Interviewer: The target is an AraC-type DNA-binding protein from Paenibacillus.

Target sequence: MLMTLMRETGLLQEESASVPGGNVPESPAMLRAKKYLDHHYKDRITLDTLQDISGISKFHLIRMFTETYHLAPHAYQNLLRINYAKEQLLQGKTSADVAAESGFYDQSHFTRAFAGCVGTTPLRYAKAASS

Starting binder: PPPKYSPEELREQMRAFAKLMKAYEANKGKGGSEELEQELEYYLYVFFANGISPDEIEEFLKKN

Designer: Every structure and binding change here is a computational prediction, not an observation.

Interviewer: What does K28D/G32Q/E41A do?

Designer: It is predicted to weaken binding. The binder's Glu41, on helix 2, hydrogen-bonds to the backbone and side chain of target His74, which alanine cannot do. In the loop, Asp28 gives up Lys28's salt bridge to target Asp48, while Gln32 only grazes the target. The binder shifts, and either loss could be responsible.

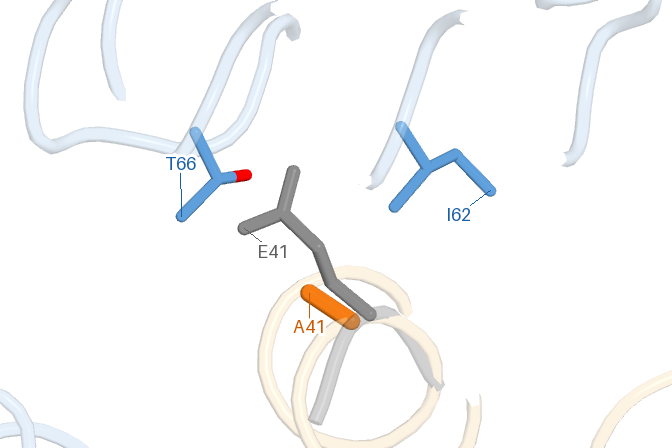
E41A near target Ile62 and Thr66, with the old side chain gray, the new one orange and target residues blue. Dashes in these pictures mark polar contacts in a single prediction; a bond that most other predictions lack is treated as absent in the text.

Interviewer: And E41F/F48D, both on helix 2?

Designer: The calculation strongly disfavors it and finds no reliable placement. Phenylalanine cannot supply Glu41's hydrogen bonds, and aspartate puts a charge where the binder's Phe48 lies against target Ile62 and Arg63. Both probably hurt.

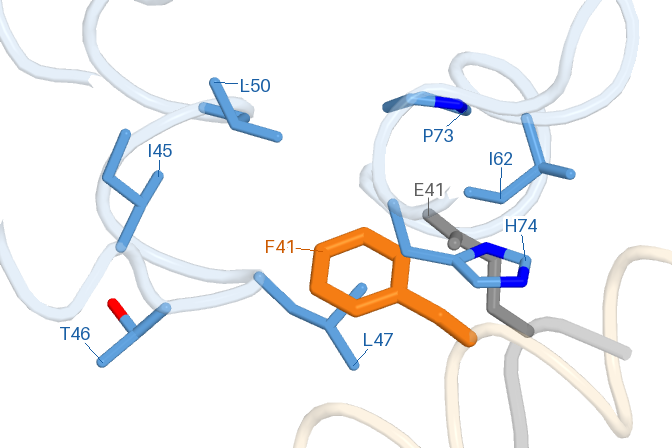
E41F with target Leu47, Ile62, Pro73 and His74.

Interviewer: How about F48E/P54M?

Designer: By the model, it is less likely to bind. Met54 on helix 3 keeps proline's contacts with target Phe59, His60 and Arg63, but Glu48 finds no lasting partner and the binder shifts. An acid seems a poor substitute for that ring, despite the nearby arginine.

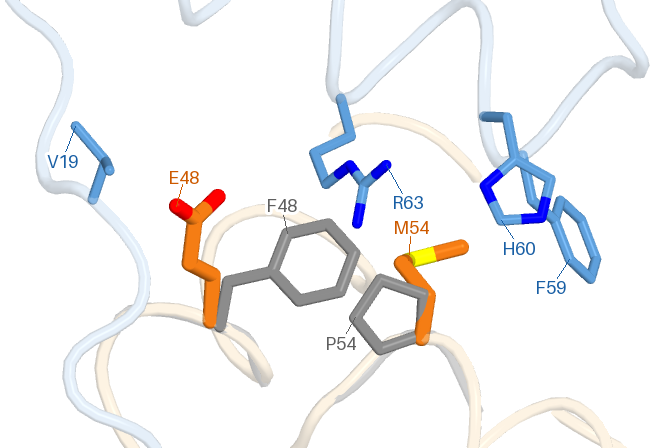
P54M and F48E with target Phe59, His60 and Arg63.

Interviewer: What about P54S/E58M on helix 3?

Designer: Predicted binding weakens. Met58 still rests on target Phe59, whereas Ser54 only skims the patch proline covers, and the binder's Asp55 loses its hydrogen bond to target His60. Losing proline's compact nonpolar ring is the likelier cause.

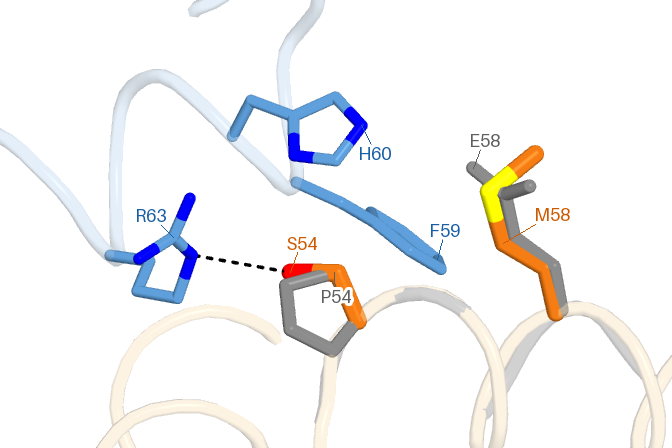
P54S and E58M with target Phe59, His60 and Arg63.

Interviewer: How does E41D/Y45F/E58L fare?

Designer: It is heavily disfavored by the calculation, with no dependable complex. Aspartate keeps Glu41's charge but may be too short to reach target His74. The other mutations alter side chains touching target Thr66 and Phe59, so the cause is not isolated.

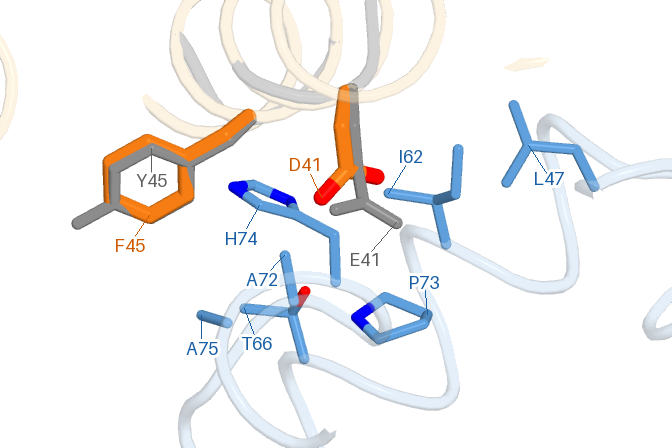
E41D and Y45F with target Ile62, Thr66 and His74.

Interviewer: And L44W/P54N?

Designer: The model finds it far less likely to bind and cannot place it confidently. Leu44 on helix 2 sits against target Phe59 and Ile62, where tryptophan may be too bulky. Asparagine also replaces Pro54's nonpolar surface with a polar one.

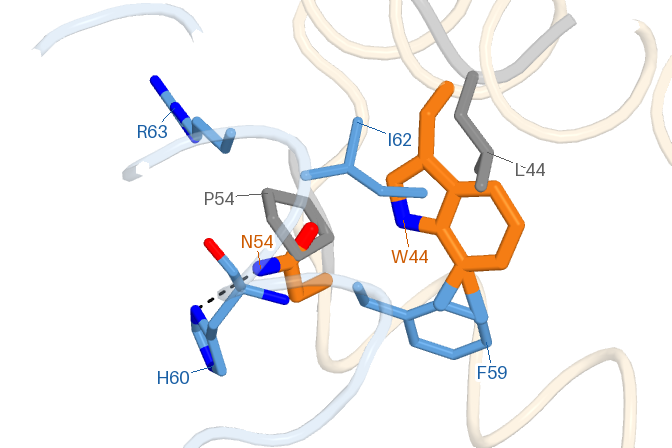
P54N and L44W with target Phe59, His60, Ile62 and Arg63.

Interviewer: What happens with E34Q/E41A/L44R?

Designer: Predicted binding drops sharply, leaving no trustworthy structure. The binder loses the charge that pairs Glu34 with target Arg81, along with Glu41's hydrogen-bonding group. Arginine also brings a charge to Leu44's hydrophobic site. Any of these could contribute.

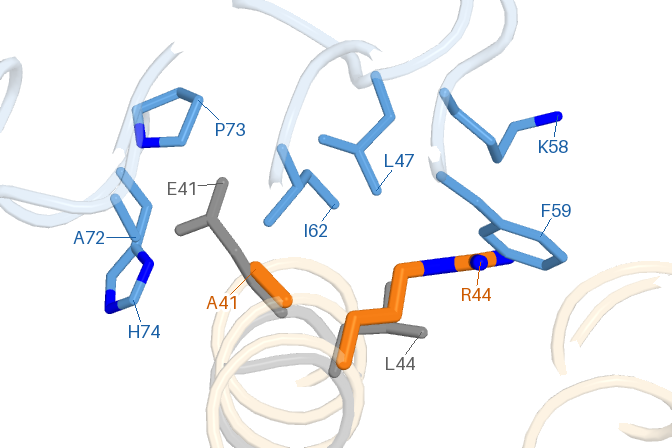
E41A and L44R with target Phe59, Ile62 and His74.

Interviewer: What of S33G/E35K, at the start of helix 2?

Designer: Predicted binding is essentially unchanged, so the starting design stays the reference. Serine and glycine both just brush target Arg44, and Lys35 drops Glu35's faint contact with target Arg112. There seems little to lose here.

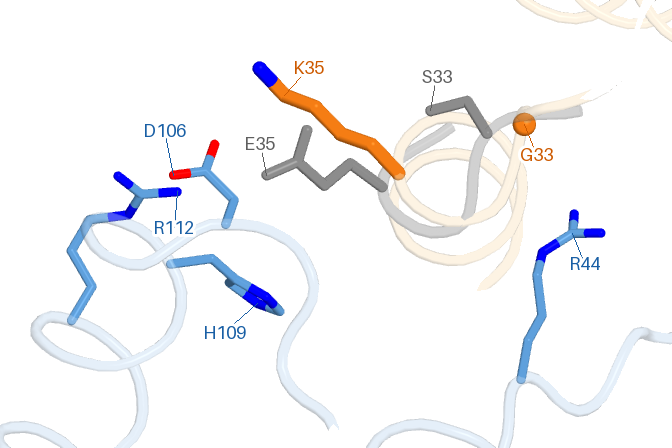
E35K and S33G with target Arg44, His109 and Arg112.

Interviewer: And E37M/L44F/F48N?

Designer: The calculation rates it about level, and it is not kept. Met37 gives up Glu37's salt bridge to target Arg44 but lies against target Leu47 and His74. Phe44 keeps leucine's hydrophobic partners, while Asn48 hardly reaches the target. New contacts, including binder Glu25 with target Lys58, may offset the losses.

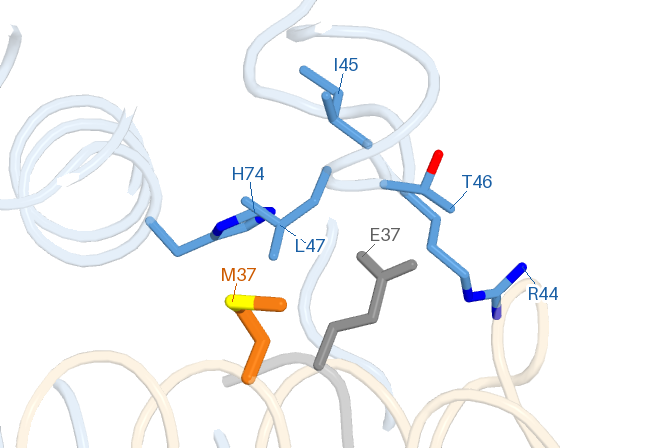
E37M with target Arg44, Leu47 and His74.

Interviewer: How does E34R/E37K/Q38N do?

Designer: It is much less likely to bind, by the model, and its placement is uncertain. The binder's Glu34 and Glu37 pair with target Arg81 and Arg44, so reversing both charges plausibly turns attraction into repulsion. Asn38 also shortens a side chain that meets target His74.

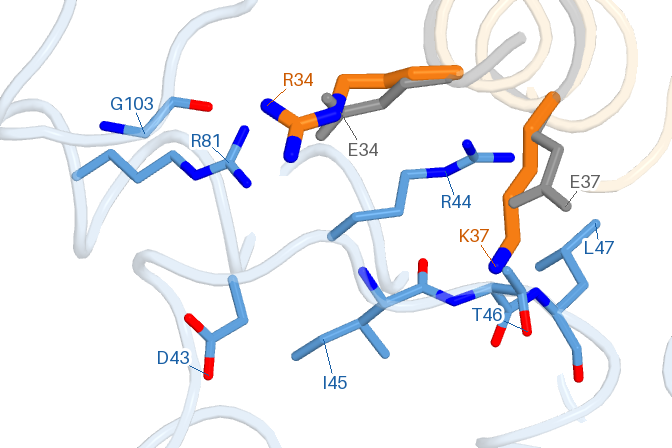
E37K and E34R with target Arg44, Leu47 and Arg81.

Interviewer: What about E41I/L44V?

Designer: It is predicted to weaken binding greatly, and no convincing complex emerges. Isoleucine's side chain cannot hydrogen-bond to target His74, and valine may fall short of target Phe59 and Ile62. Both are also beta-branched, which generally suits a helix less well.

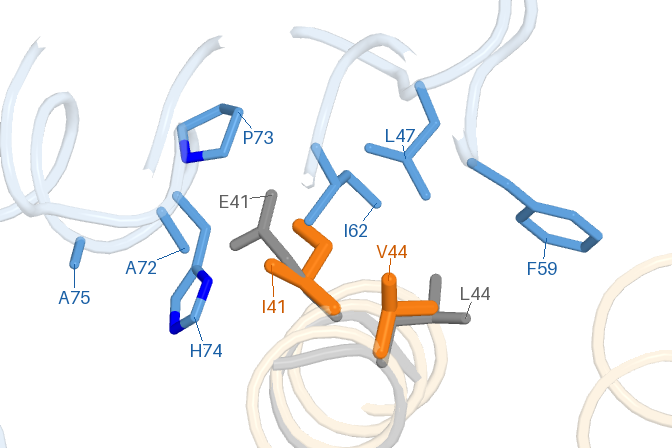
E41I and L44V with target Phe59, Ile62 and His74.

Interviewer: And G31Y/G32E in the loop?

Designer: The model sees no real difference, so the reference stands. Tyr31 trades glycine's backbone hydrogen bond to target Arg44 for packing against target Tyr105, perhaps an even exchange. Glu32 has no stable partner.

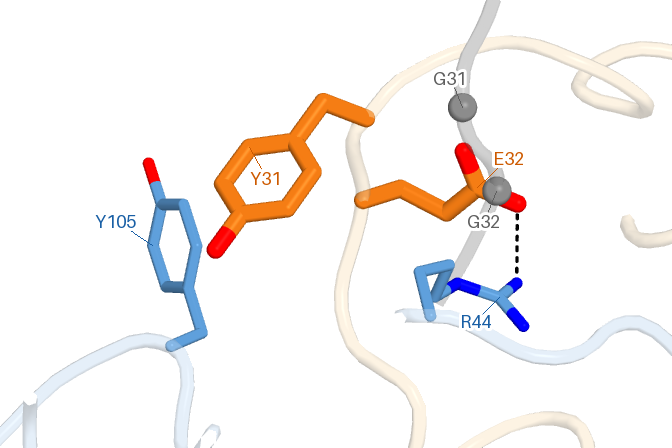
G31Y and G32E with target Arg44 and Tyr105.

Interviewer: What does Q38K/F48W give?

Designer: The calculation disfavors it. Trp48 keeps phenylalanine's partners, but Lys38 loses glutamine's close fit against target His74. A positive charge may be unwelcome there, though this trial cannot rule out the larger ring as the cause.

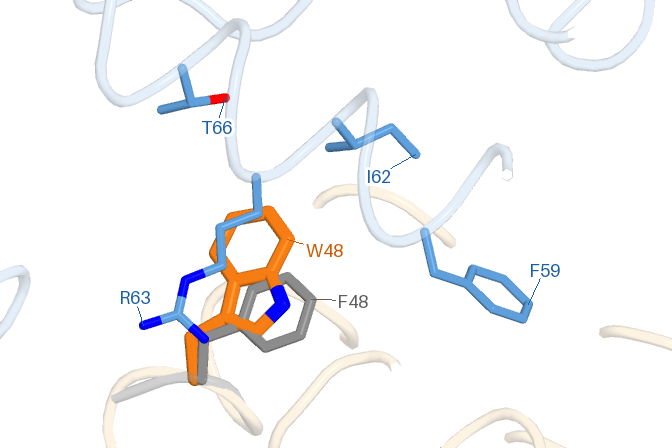
F48W with target Phe59, Ile62, Arg63 and Thr66.

Interviewer: And Q38M/I57V?

Designer: It is predicted to strengthen binding and becomes the reference. Met38 meets target His74 as glutamine does, and Val57 on helix 3 retains the contact with target Phe59. Flexible, nonpolar methionine may fit the histidine ring better. However, binder Tyr24 and Glu25 also gain polar contacts with target Leu47 and Lys58, and neither mutation appears alone.

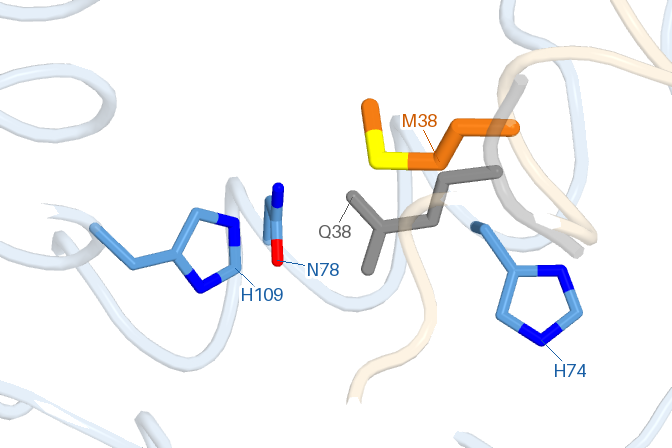
Q38M with target His74, Asn78 and His109.

Interviewer: From that reference, what does G31D/E41T do?

Designer: By the model, binding becomes far less likely. Asp31 gains a salt bridge to target Arg44, but Thr41 loses the hydrogen bonds to target His74 and only grazes target Ile62 and Ala72. The new loop contact apparently cannot make up for losing Glu41.

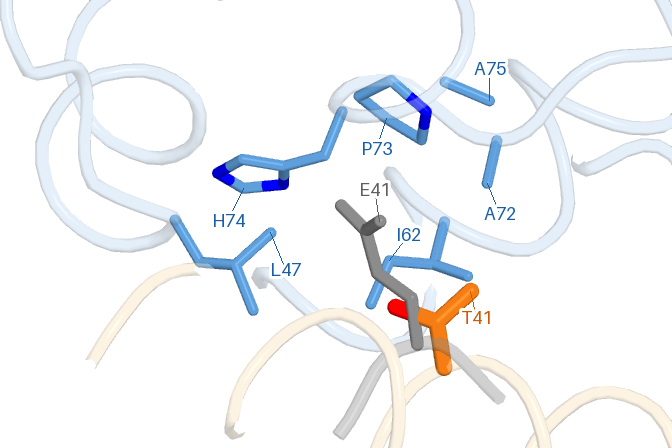
E41T with target Ile62, Ala72 and His74.

Interviewer: How about E35D/L44A/V57R?

Designer: It is strongly disfavored by the calculation, with no reliable arrangement. Binder Leu44 and Val57 both touch target Phe59, so shrinking one and charging the other probably spoils that hydrophobic cluster. Aspartate may also strain the salt bridge that this reference's Glu35 makes with target Arg112.

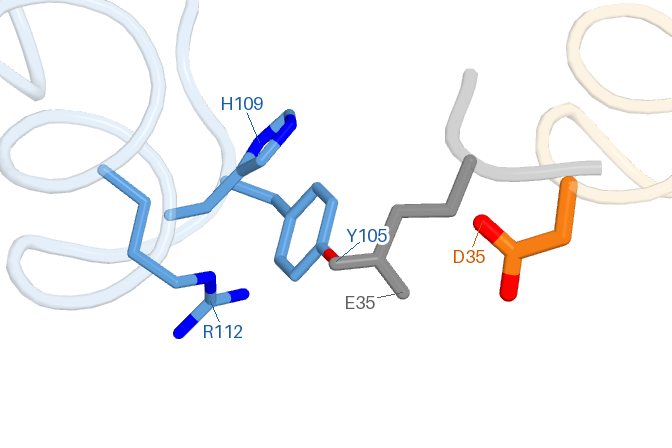
E35D with target Tyr105, His109 and Arg112.

Interviewer: And G31E/S33E/L36I?

Designer: The calculation favors it, making it the new reference. Where Gly31 only brushes target Arg44, Glu31 rests against target Tyr105 and hydrogen-bonds to it. Glu33 exchanges serine's contact with that tyrosine for a salt bridge to the arginine. Ile36 makes no lasting target contact, so the acids are the likelier contributors, though none is isolated.

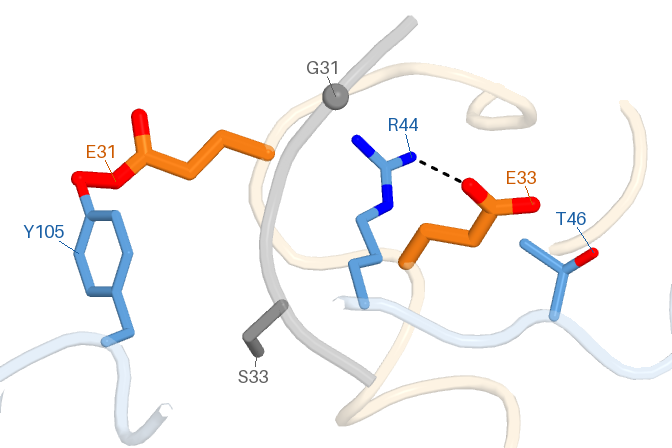
S33E and G31E with target Arg44, Thr46 and Tyr105.

Interviewer: What does E35K/I52L do?

Designer: Predicted binding stays about the same, and the reference holds. Binder position 35 goes from skimming target His109 to skimming target Tyr105, and loop position 52 scarcely reaches target Arg63 either way. Both look peripheral.

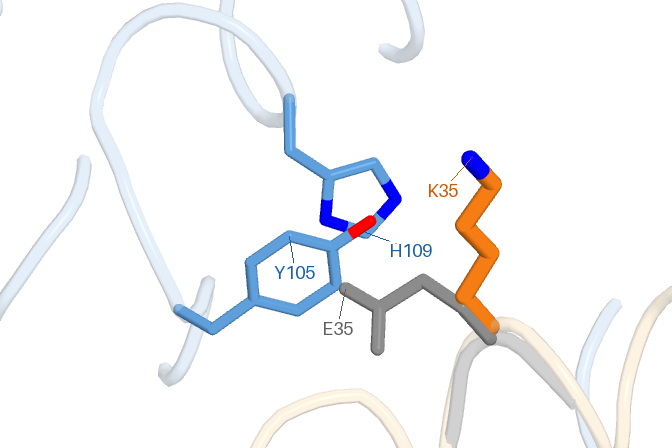
E35K with target Tyr105 and His109.

Interviewer: Which design comes out best overall?

Designer: The one carrying G31E/S33E/L36I/Q38M/I57V. By the model, it is far more likely to bind than the start, and its interface is confidently predicted.

Final sequence: PPPKYSPEELREQMRAFAKLMKAYEANKGKEGEEEIEMELEYYLYVFFANGISPDEVEEFLKKN

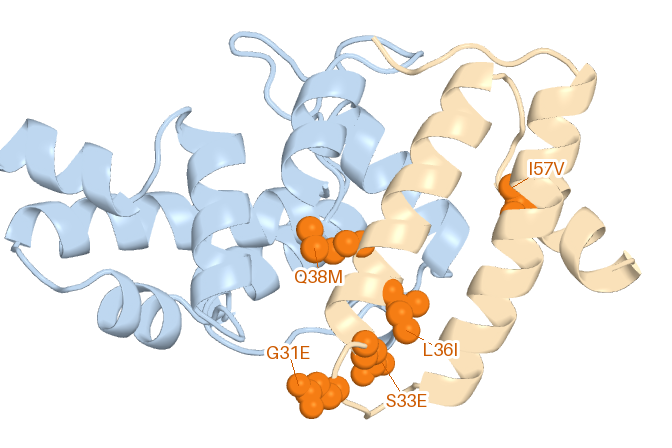
The whole final complex, with the target pale blue, the binder pale orange and side chains that differ from the start as orange spheres.

Interviewer: So what does this target want from a binder?

Designer: The predictions favor glutamate at binder position 41, hydrogen-bonded to target His74. Every trial replacing it is disfavored, even with aspartate, although other mutations always accompany the change.

They also favor nonpolar cover over target Phe59 and Ile62, supplied by binder Phe17, Met21, Leu44, Phe48, Pro54, Val57 and Leu61. Phe44 and Asn48 are tolerated in one combination, so there is some latitude. Methionine at binder position 38 appears to suit the surface at target His74 and Leu2.

Around that core, the favored design is largely acidic: binder Glu33 and Glu34 pair with target Arg44 and Arg81, and binder Glu31 and Glu37 hydrogen-bond to target Tyr105 and Leu47. The binder's Lys28 complements target Asp48.

On the binder, the predictions argue against positive charges at 34, 37 and 38, acids at 48, small polar residues at 54, and small, charged or very bulky side chains at 44. Each warning is inferred from combined mutations.